The target is a DUF4878 domain-containing protein from Chitinophaga.

Target sequence: MKYLILFCFTLLVTNCDAQTSPVNVVKEYLSAIDSFDYVKAKKLLILNDNNLKSLQNIKKASDSMTPSKRAKYLSNKKVYHFKEEKVSAETAKIIATNNQGDFTVAIVFNLKKVGNKWLINDYTSDI

Starting nanobody, numbered sequentially: QVQLVESGGGLVQAGGSLRLSCAASGISDNYLSMAWYRQDPGKQRALVARIESFIGIAYDDSVKGRFTISRDNAKNTVHLQMNSLKPEDTAVYYCNADLLNSDEEYWGQGTQVTVSS

Predicted starting complex, target first:
Amino acid sequence: MKYLILFCFTLLVTNCDAQTSPVNVVKEYLSAIDSFDYVKAKKLLILNDNNLKSLQNIKKASDSMTPSKRAKYLSNKKVYHFKEEKVSAETAKIIATNNQGDFTVAIVFNLKKVGNKWLINDYTSDI
Amino acid sequence: QVQLVESGGGLVQAGGSLRLSCAASGISDNYLSMAWYRQDPGKQRALVARIESFIGIAYDDSVKGRFTISRDNAKNTVHLQMNSLKPEDTAVYYCNADLLNSDEEYWGQGTQVTVSS
């Protein structure tokens, strides 16, 4: 029974702490988007107009995929690397990178702490 | 019928700038990515820059800080701003689109960029 933290996943106990760490919120958000789980993705966002519109646009795009392209997207394993650029008591900036051969895709997430939970306030695909 | 039309290539002196444009027609507004590739004689096309529909911009390391890819979402047009050009940037540049609702690859005809020393 070493590290329940290693398995922040299966049982209710191990999944309930995702929002106590800004980097874990970003990990869970990207995992949810990559698996088309928009109910889970929405719970990790501050529900402002920009976030809701972005999520609606992502869902619309994923719903328009051919079956072949959906299957290919789900079978692709994305490996993200995370950097805590700035973390304070109430705000955080997390950079997620995904290497695709010689290229690096980077996403910058800005989070705010709301109560005892970290939520994504906005993100951009540029560095 | 899908068409990608590149423009903006030409001859420029080293240190100069060019702006490539790729206009997509015959597609809806549901593409996954648009990209610029280059081809050197006798080689396969190599990715230069890619912009994904919702998340991510990627650049080849040799062009980071010099080239900027951007997209006009309303017009299905992608641009490549090429600054501080070097003779080794000389190549044919191709626009590529990966569509959400198609399994086919879409390519433009190419535009020549020539950088003289």

Every structure and outcome here comes from a model's prediction, and none from an experiment.

Design 1 makes Y59Q in the binder's CDR2 and D98L in its CDR3. Tyr59 grazes target Phe103, and Asp98 forms a salt bridge with target Lys69. The pair is predicted to weaken affinity for the target, so the starting nanobody remains the template, the best design so far. The variant cannot be placed reliably. Losing the salt bridge is a plausible cause, though Y59Q may contribute.

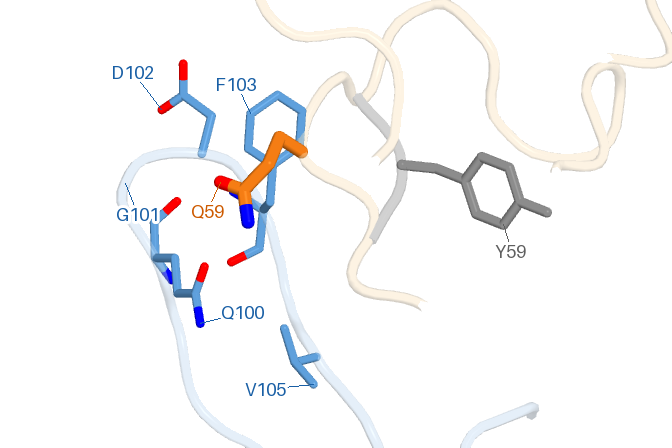
Y59Q, overlaid on the template's pose near target Asp102 and Phe103, with the old side chain gray, the new one orange and target residues blue. Throughout, dashed lines are the polar contacts of just the one model drawn; the discussion ignores those that don't recur across predictions.

Design 2 combines Y59V with N101T in CDR3. Tyr59 lightly touches target Phe103, as Asn101 does target Ser64 and Thr66. Within the binder, these changes do not alter predicted affinity, and neither is kept. Val59 brushes target Asp102, Phe103 and Thr104, while Thr101 retains the same faint contacts. Both side chains seem peripheral.

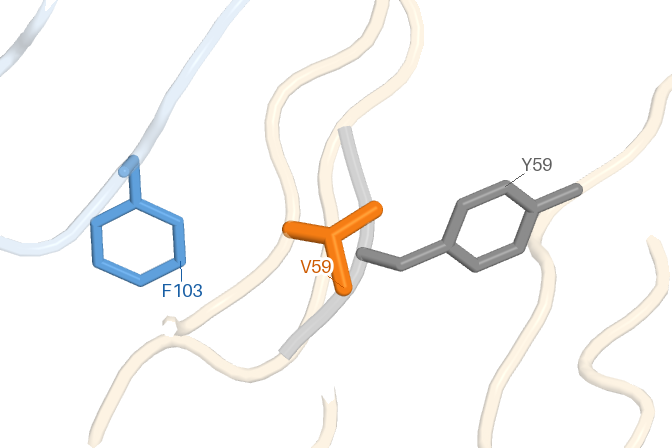
Y59V beside target Phe103.

Design 3 makes G56E in CDR2, where glycine skims target Val105 and Ser125. This variant's computed binding is on par with that of the template, which stays. Glu56 rests against target Lys78 and Val105, forming a salt bridge to Lys78 and a hydrogen bond to Tyr80. The cost of desolvating a carboxylate may offset these gains.

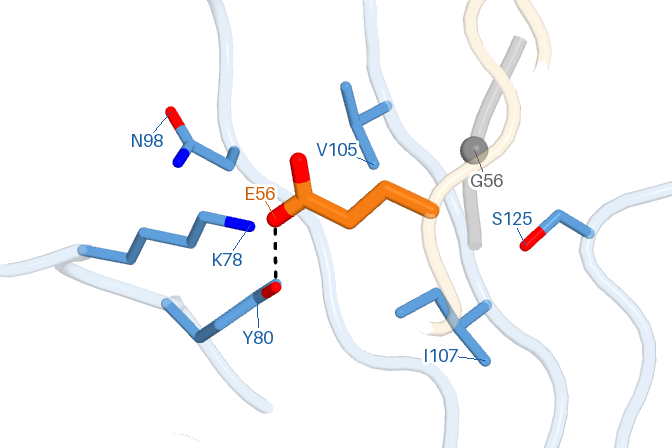
G56E with target Lys78, Tyr80 and Val105.

Design 4 pairs F54G in CDR2 with S102H in CDR3. Phe54 lies against target Ile58 and Ala61, and Ser102 has a backbone hydrogen bond with target Lys69. Relative to the template, the pair makes a poorer predicted binder and is dropped. No dependable pose emerges. Glycine may leave a hydrophobic patch uncovered, but the histidine could also be responsible.

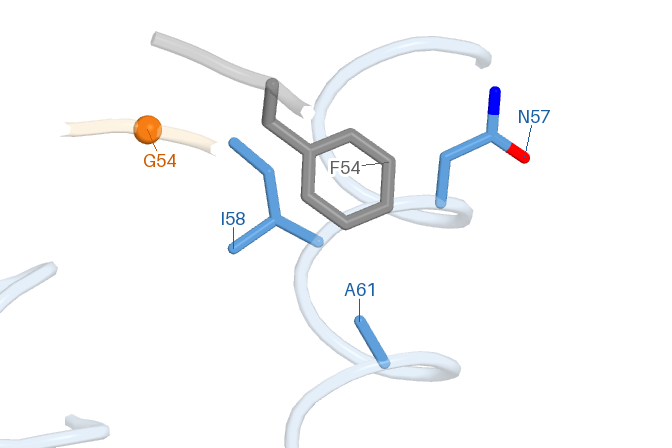
F54G facing target Asn57, Ile58 and Ala61.

Design 5 introduces I57R in CDR2 and L100R in CDR3. Ile57 grazes the target's strands around Val105 and Ser125. Leu100 sits against target Ala61 and Met65 and shares a backbone hydrogen bond with Thr66. The substitutions leave predicted affinity about as it is and are not kept. The pose is uncertain, so contacts cannot explain this tolerance.

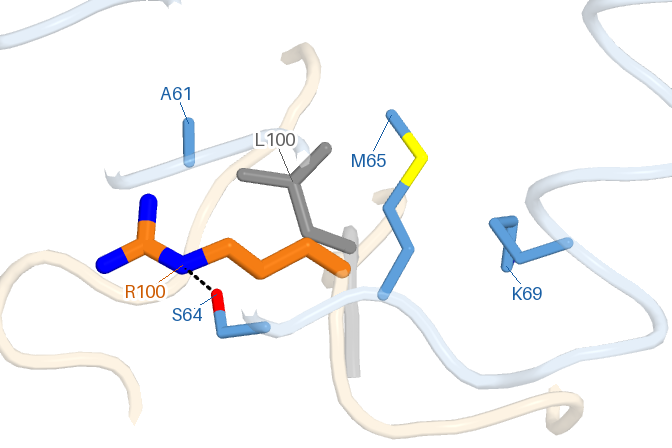
L100R near target Ala61, Ser64 and Met65.

Design 6 makes E52S in CDR2 along with L100F. Glu52 just reaches target Gln100, and Leu100 covers target Ala61 and Met65. These changes do not alter the binder's expected affinity, and the template stands. Ser52 has no persistent contact, and binder Arg50 loses its hydrogen bond to target Gln100. Phe100 reproduces leucine's contacts, suggesting that extra bulk adds little.

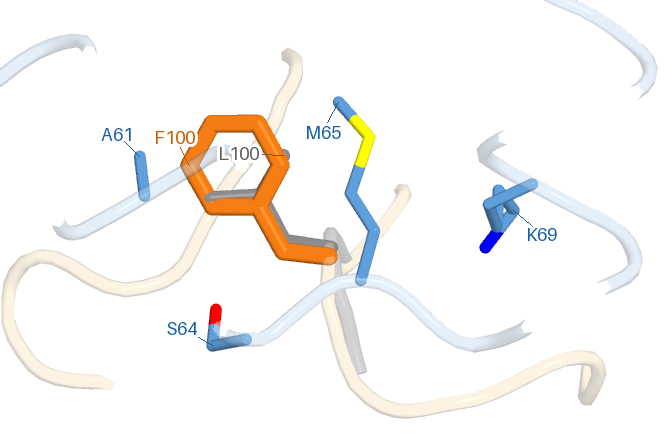
L100F near target Ala61, Ser64 and Met65.

Design 7 makes D103E in CDR3, where Asp103 hydrogen-bonds to target Thr66. The variant's modelled binding matches the template's, so aspartate stays. Glu103 keeps the bond, suggesting that the site has room for a longer acidic side chain.

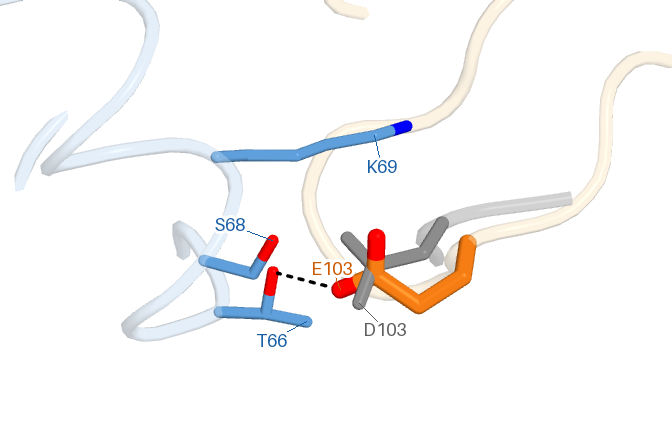
D103E with target Thr66, Ser68 and Lys69.

Design 8 replaces the same partner of target Thr66 through D103Y. Relative to the template, this makes the nanobody a poorer predicted binder, and it is discarded. There is no trustworthy pose, but either the ring's bulk or the lost charge could account for the decline.

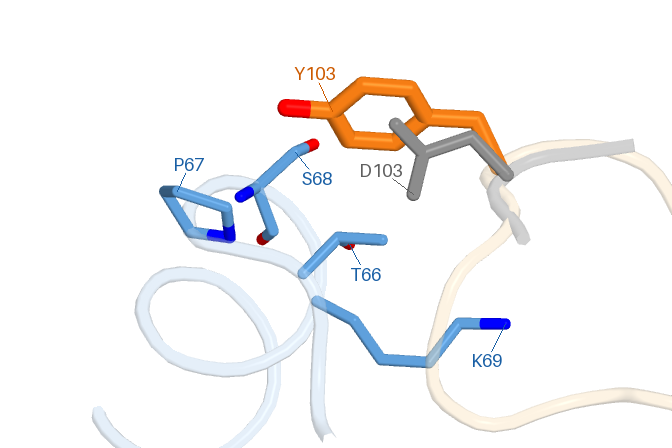
D103Y, overlaid on the template's pose near target Thr66, Pro67, Ser68 and Lys69.

Design 9, D103K, reverses the charge of the residue bonded to target Thr66. The substitution weakens predicted affinity and is dropped. Its placement is unresolved. Lysine's charged amine cannot accept a hydrogen bond and may be repelled by nearby target Lys69.

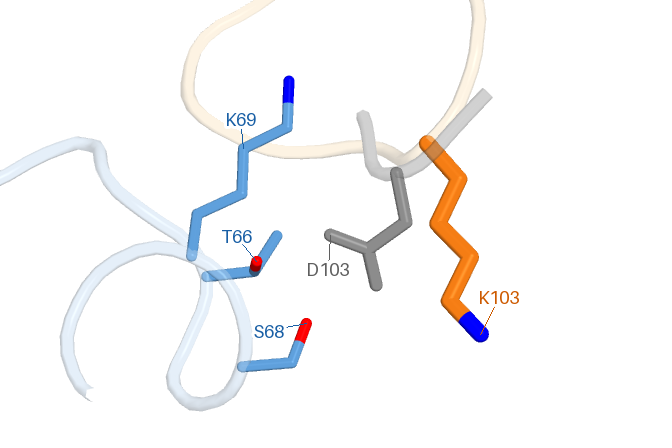
D103K with target Thr66, Ser68 and Lys69.

Design 10 combines E52I and L100V, changing the light contact with target Gln100 and the packing against target Ala61 and Met65. The changes do not shift computed affinity, and neither is retained. Ile52 brushes target Gln100, Phe103 and Val105, while Val100 keeps leucine's contacts and adds target Ser64. Binder Arg50 again loses its hydrogen bond, so gains and losses may cancel.

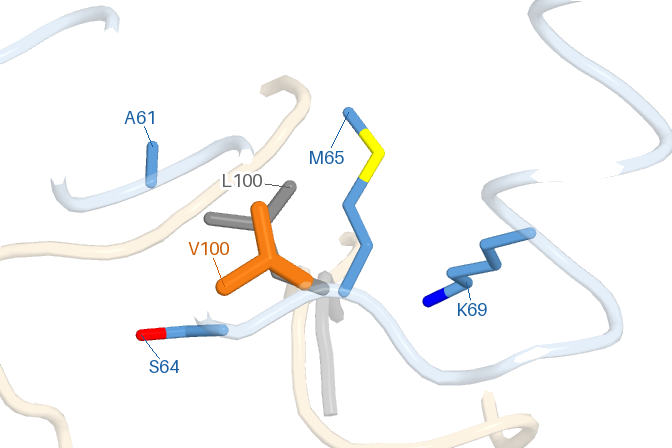
L100V near target Ala61, Ser64 and Met65.

Design 11 makes I55Y in CDR2, where Ile55 leans on target Ile107 and Tyr123. Predicted binding is on par with that of the template, which is unchanged. Tyr55 contacts target Ile33, Lys78 and Ile107, with a hydrogen bond to Asp34 and a backbone bond to Ser125. It appears to trade one adequate fit for another.

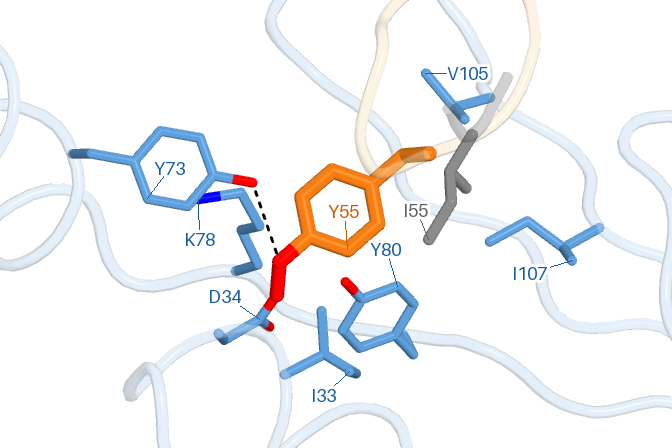
I55Y among target Ile33, Asp34, Lys78 and Ile107.

Design 12, D103S, puts a small hydroxyl side chain in place of the aspartate bonded to target Thr66. Compared with the template, it makes a poorer predicted binder and is set aside. No reliable pose is found. Since serine, tyrosine and lysine all fall short while glutamate holds level, the carboxylate probably matters more than size.

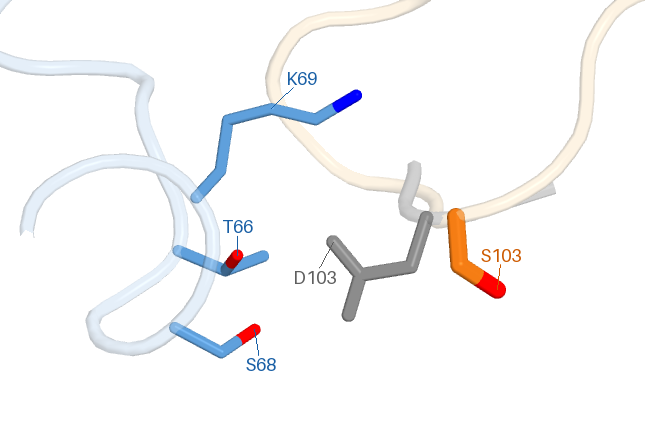
D103S with target Thr66, Ser68 and Lys69.

Design 13 makes F54M and A58L, both in CDR2. Phe54 meets target Ile58 and Ala61, and binder Ala58 rests on target Phe103. The pair weakens expected affinity and is not carried forward. The binding geometry is uncertain. Leucine may crowd the target's strand, or flexible methionine may fit its helix less well.

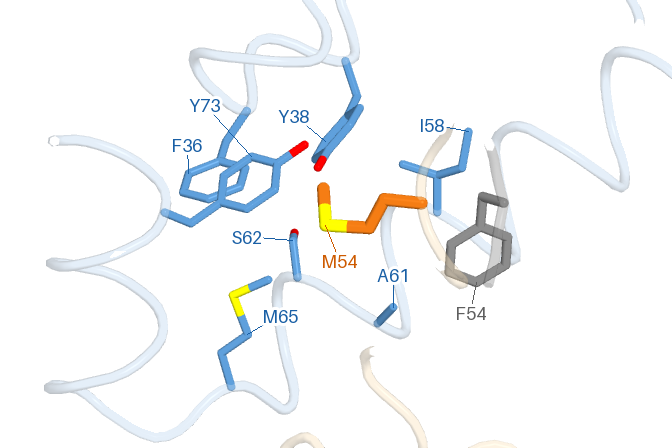
F54M among target Phe36, Ile58, Ala61 and Tyr73.

Design 14 joins E52P with L99T in CDR3. Glu52 grazes target Gln100, and Leu99 has a backbone hydrogen bond with target Lys69. These changes leave the binder's predicted affinity about the same, and the template stays. A backbone bond could survive a side-chain swap, but the pose is too uncertain to confirm that.

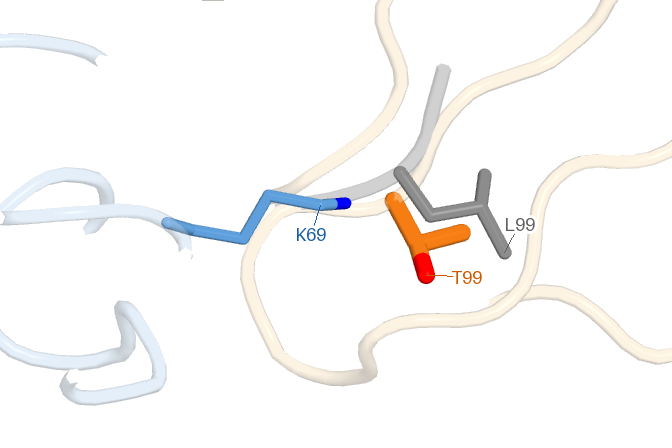
L99T beside target Lys69.

Design 15 makes F54I, replacing the ring that lies on target Ile58 and Ala61. This variant's predicted binding is far stronger than the template's, and it becomes the new template. Ile54 nestles against target Phe36, Ala61 and Tyr73. Binder Asp29 and Asp61 gain backbone hydrogen bonds with target Lys60 and Asp102 respectively, and binder Leu32 meets target Lys69, although Arg50 loses its bond. A compact, branched hydrophobe probably suits this hollow better than a ring, letting neighbouring loops settle.

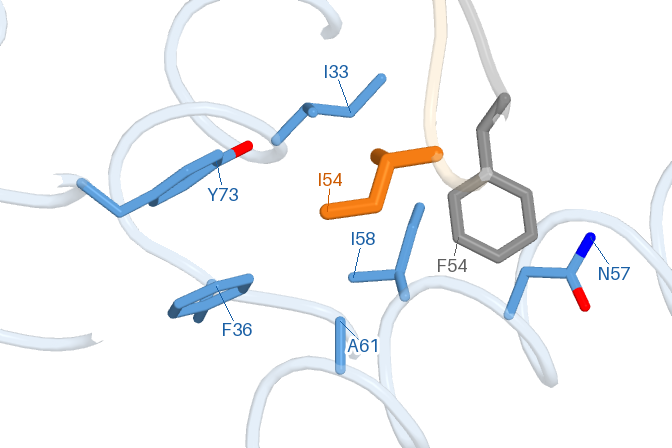
F54I among target Phe36, Ile58, Ala61 and Tyr73.

Design 16 adds E52N and A58G. In this template Glu52 has no lasting target contact, and Ala58 skims target Thr104 and Val105. Relative to the template, the pair makes a far better predicted binder, and both are kept. Asn52 also lacks a steady partner, and Gly58 only brushes target Phe103 through Val105. Binder Ile54 gains target Ile58, Ile55 shifts from target Ile33 and Ile107 to Tyr73 and Lys78, and Asp29 loses its backbone bond. Direct contacts do not explain the gain. CDR2 may be reseating, and neither substitution can be credited alone.

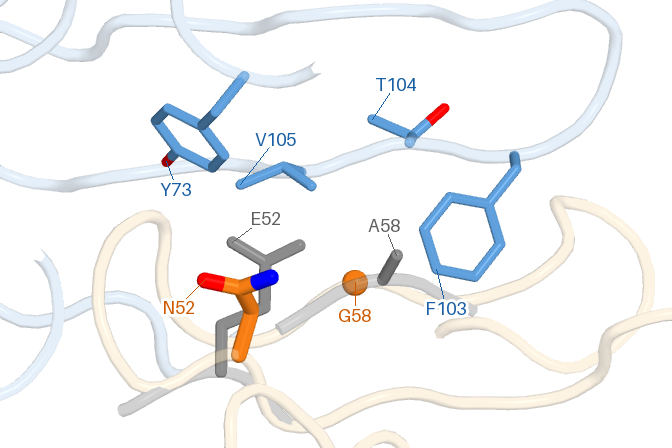
A58G and E52N with target Tyr73, Phe103, Thr104 and Val105.

Design 17 adds S53V in CDR2 and L100P. Ser53 lightly touches target Ile58 and Ala61, while Leu100 covers target Ala61, Ser64 and Met65 and bonds to the Thr66 backbone. Within the binder, the changes increase predicted affinity, and both are retained. Val53 presses against target Asn57 and Ile58, and Pro100 preserves leucine's contacts. Binder Asn30 gains target Lys60 and Ser64, and Leu32 gains target Tyr73, while Ile54 leaves target Phe36. Valine may improve packing and proline may stiffen CDR3, but their effects are not separated.

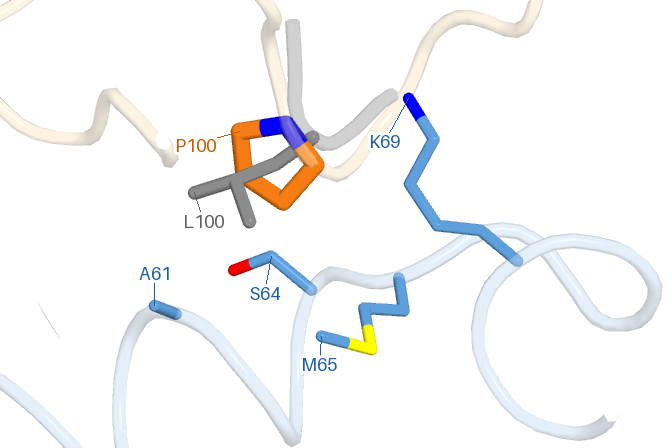
L100P near target Ala61, Ser64 and Met65.

Design 17 is the best overall. It carries E52N, S53V, F54I, A58G and L100P, has a confidently modelled interface, and is predicted to bind far better than the starting nanobody.

Final sequence: QVQLVESGGGLVQAGGSLRLSCAASGISDNYLSMAWYRQDPGKQRALVARINVIIGIGYDDSVKGRFTISRDNAKNTVHLQMNSLKPEDTAVYYCNADLPNSDEEYWGQGTQVTVSS

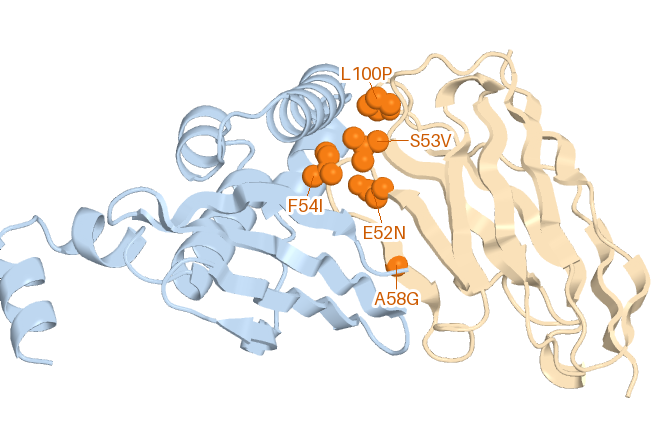
The final complex, with the target pale blue, the binder pale orange and side chains that differ from the start as orange spheres.

Against this target, the predictions favor compact, branched hydrophobes at binder positions 53 and 54, facing the target helix at Asn57, Ile58 and Ala61. Isoleucine at 54 is the clearest single gain. Beside it, Ile55 covers target Lys78 and Val105. Asn52 and Gly58 are favored as a pair, with Asn52 hydrogen-bonding to target Tyr73 in the final model. Backbone bonds from binder Ile57, Tyr59 and Asp61 reach target Ser125, Thr104 and Asp102 respectively, while Asp29 in CDR1 pairs with target Lys60.

In CDR3, the predictions favor an acidic residue at 103 for target Thr66 and support keeping Asp98 opposite target Lys69. Position 100 tolerates varied side chains over target Ala61 and Met65, with proline favored in the company of Val53. They argue against neutral or positive residues at 103 and against the pairs Y59Q with D98L, F54G with S102H, and F54M with A58L. Extra polar contacts from positions 55 and 56 bring no predicted benefit.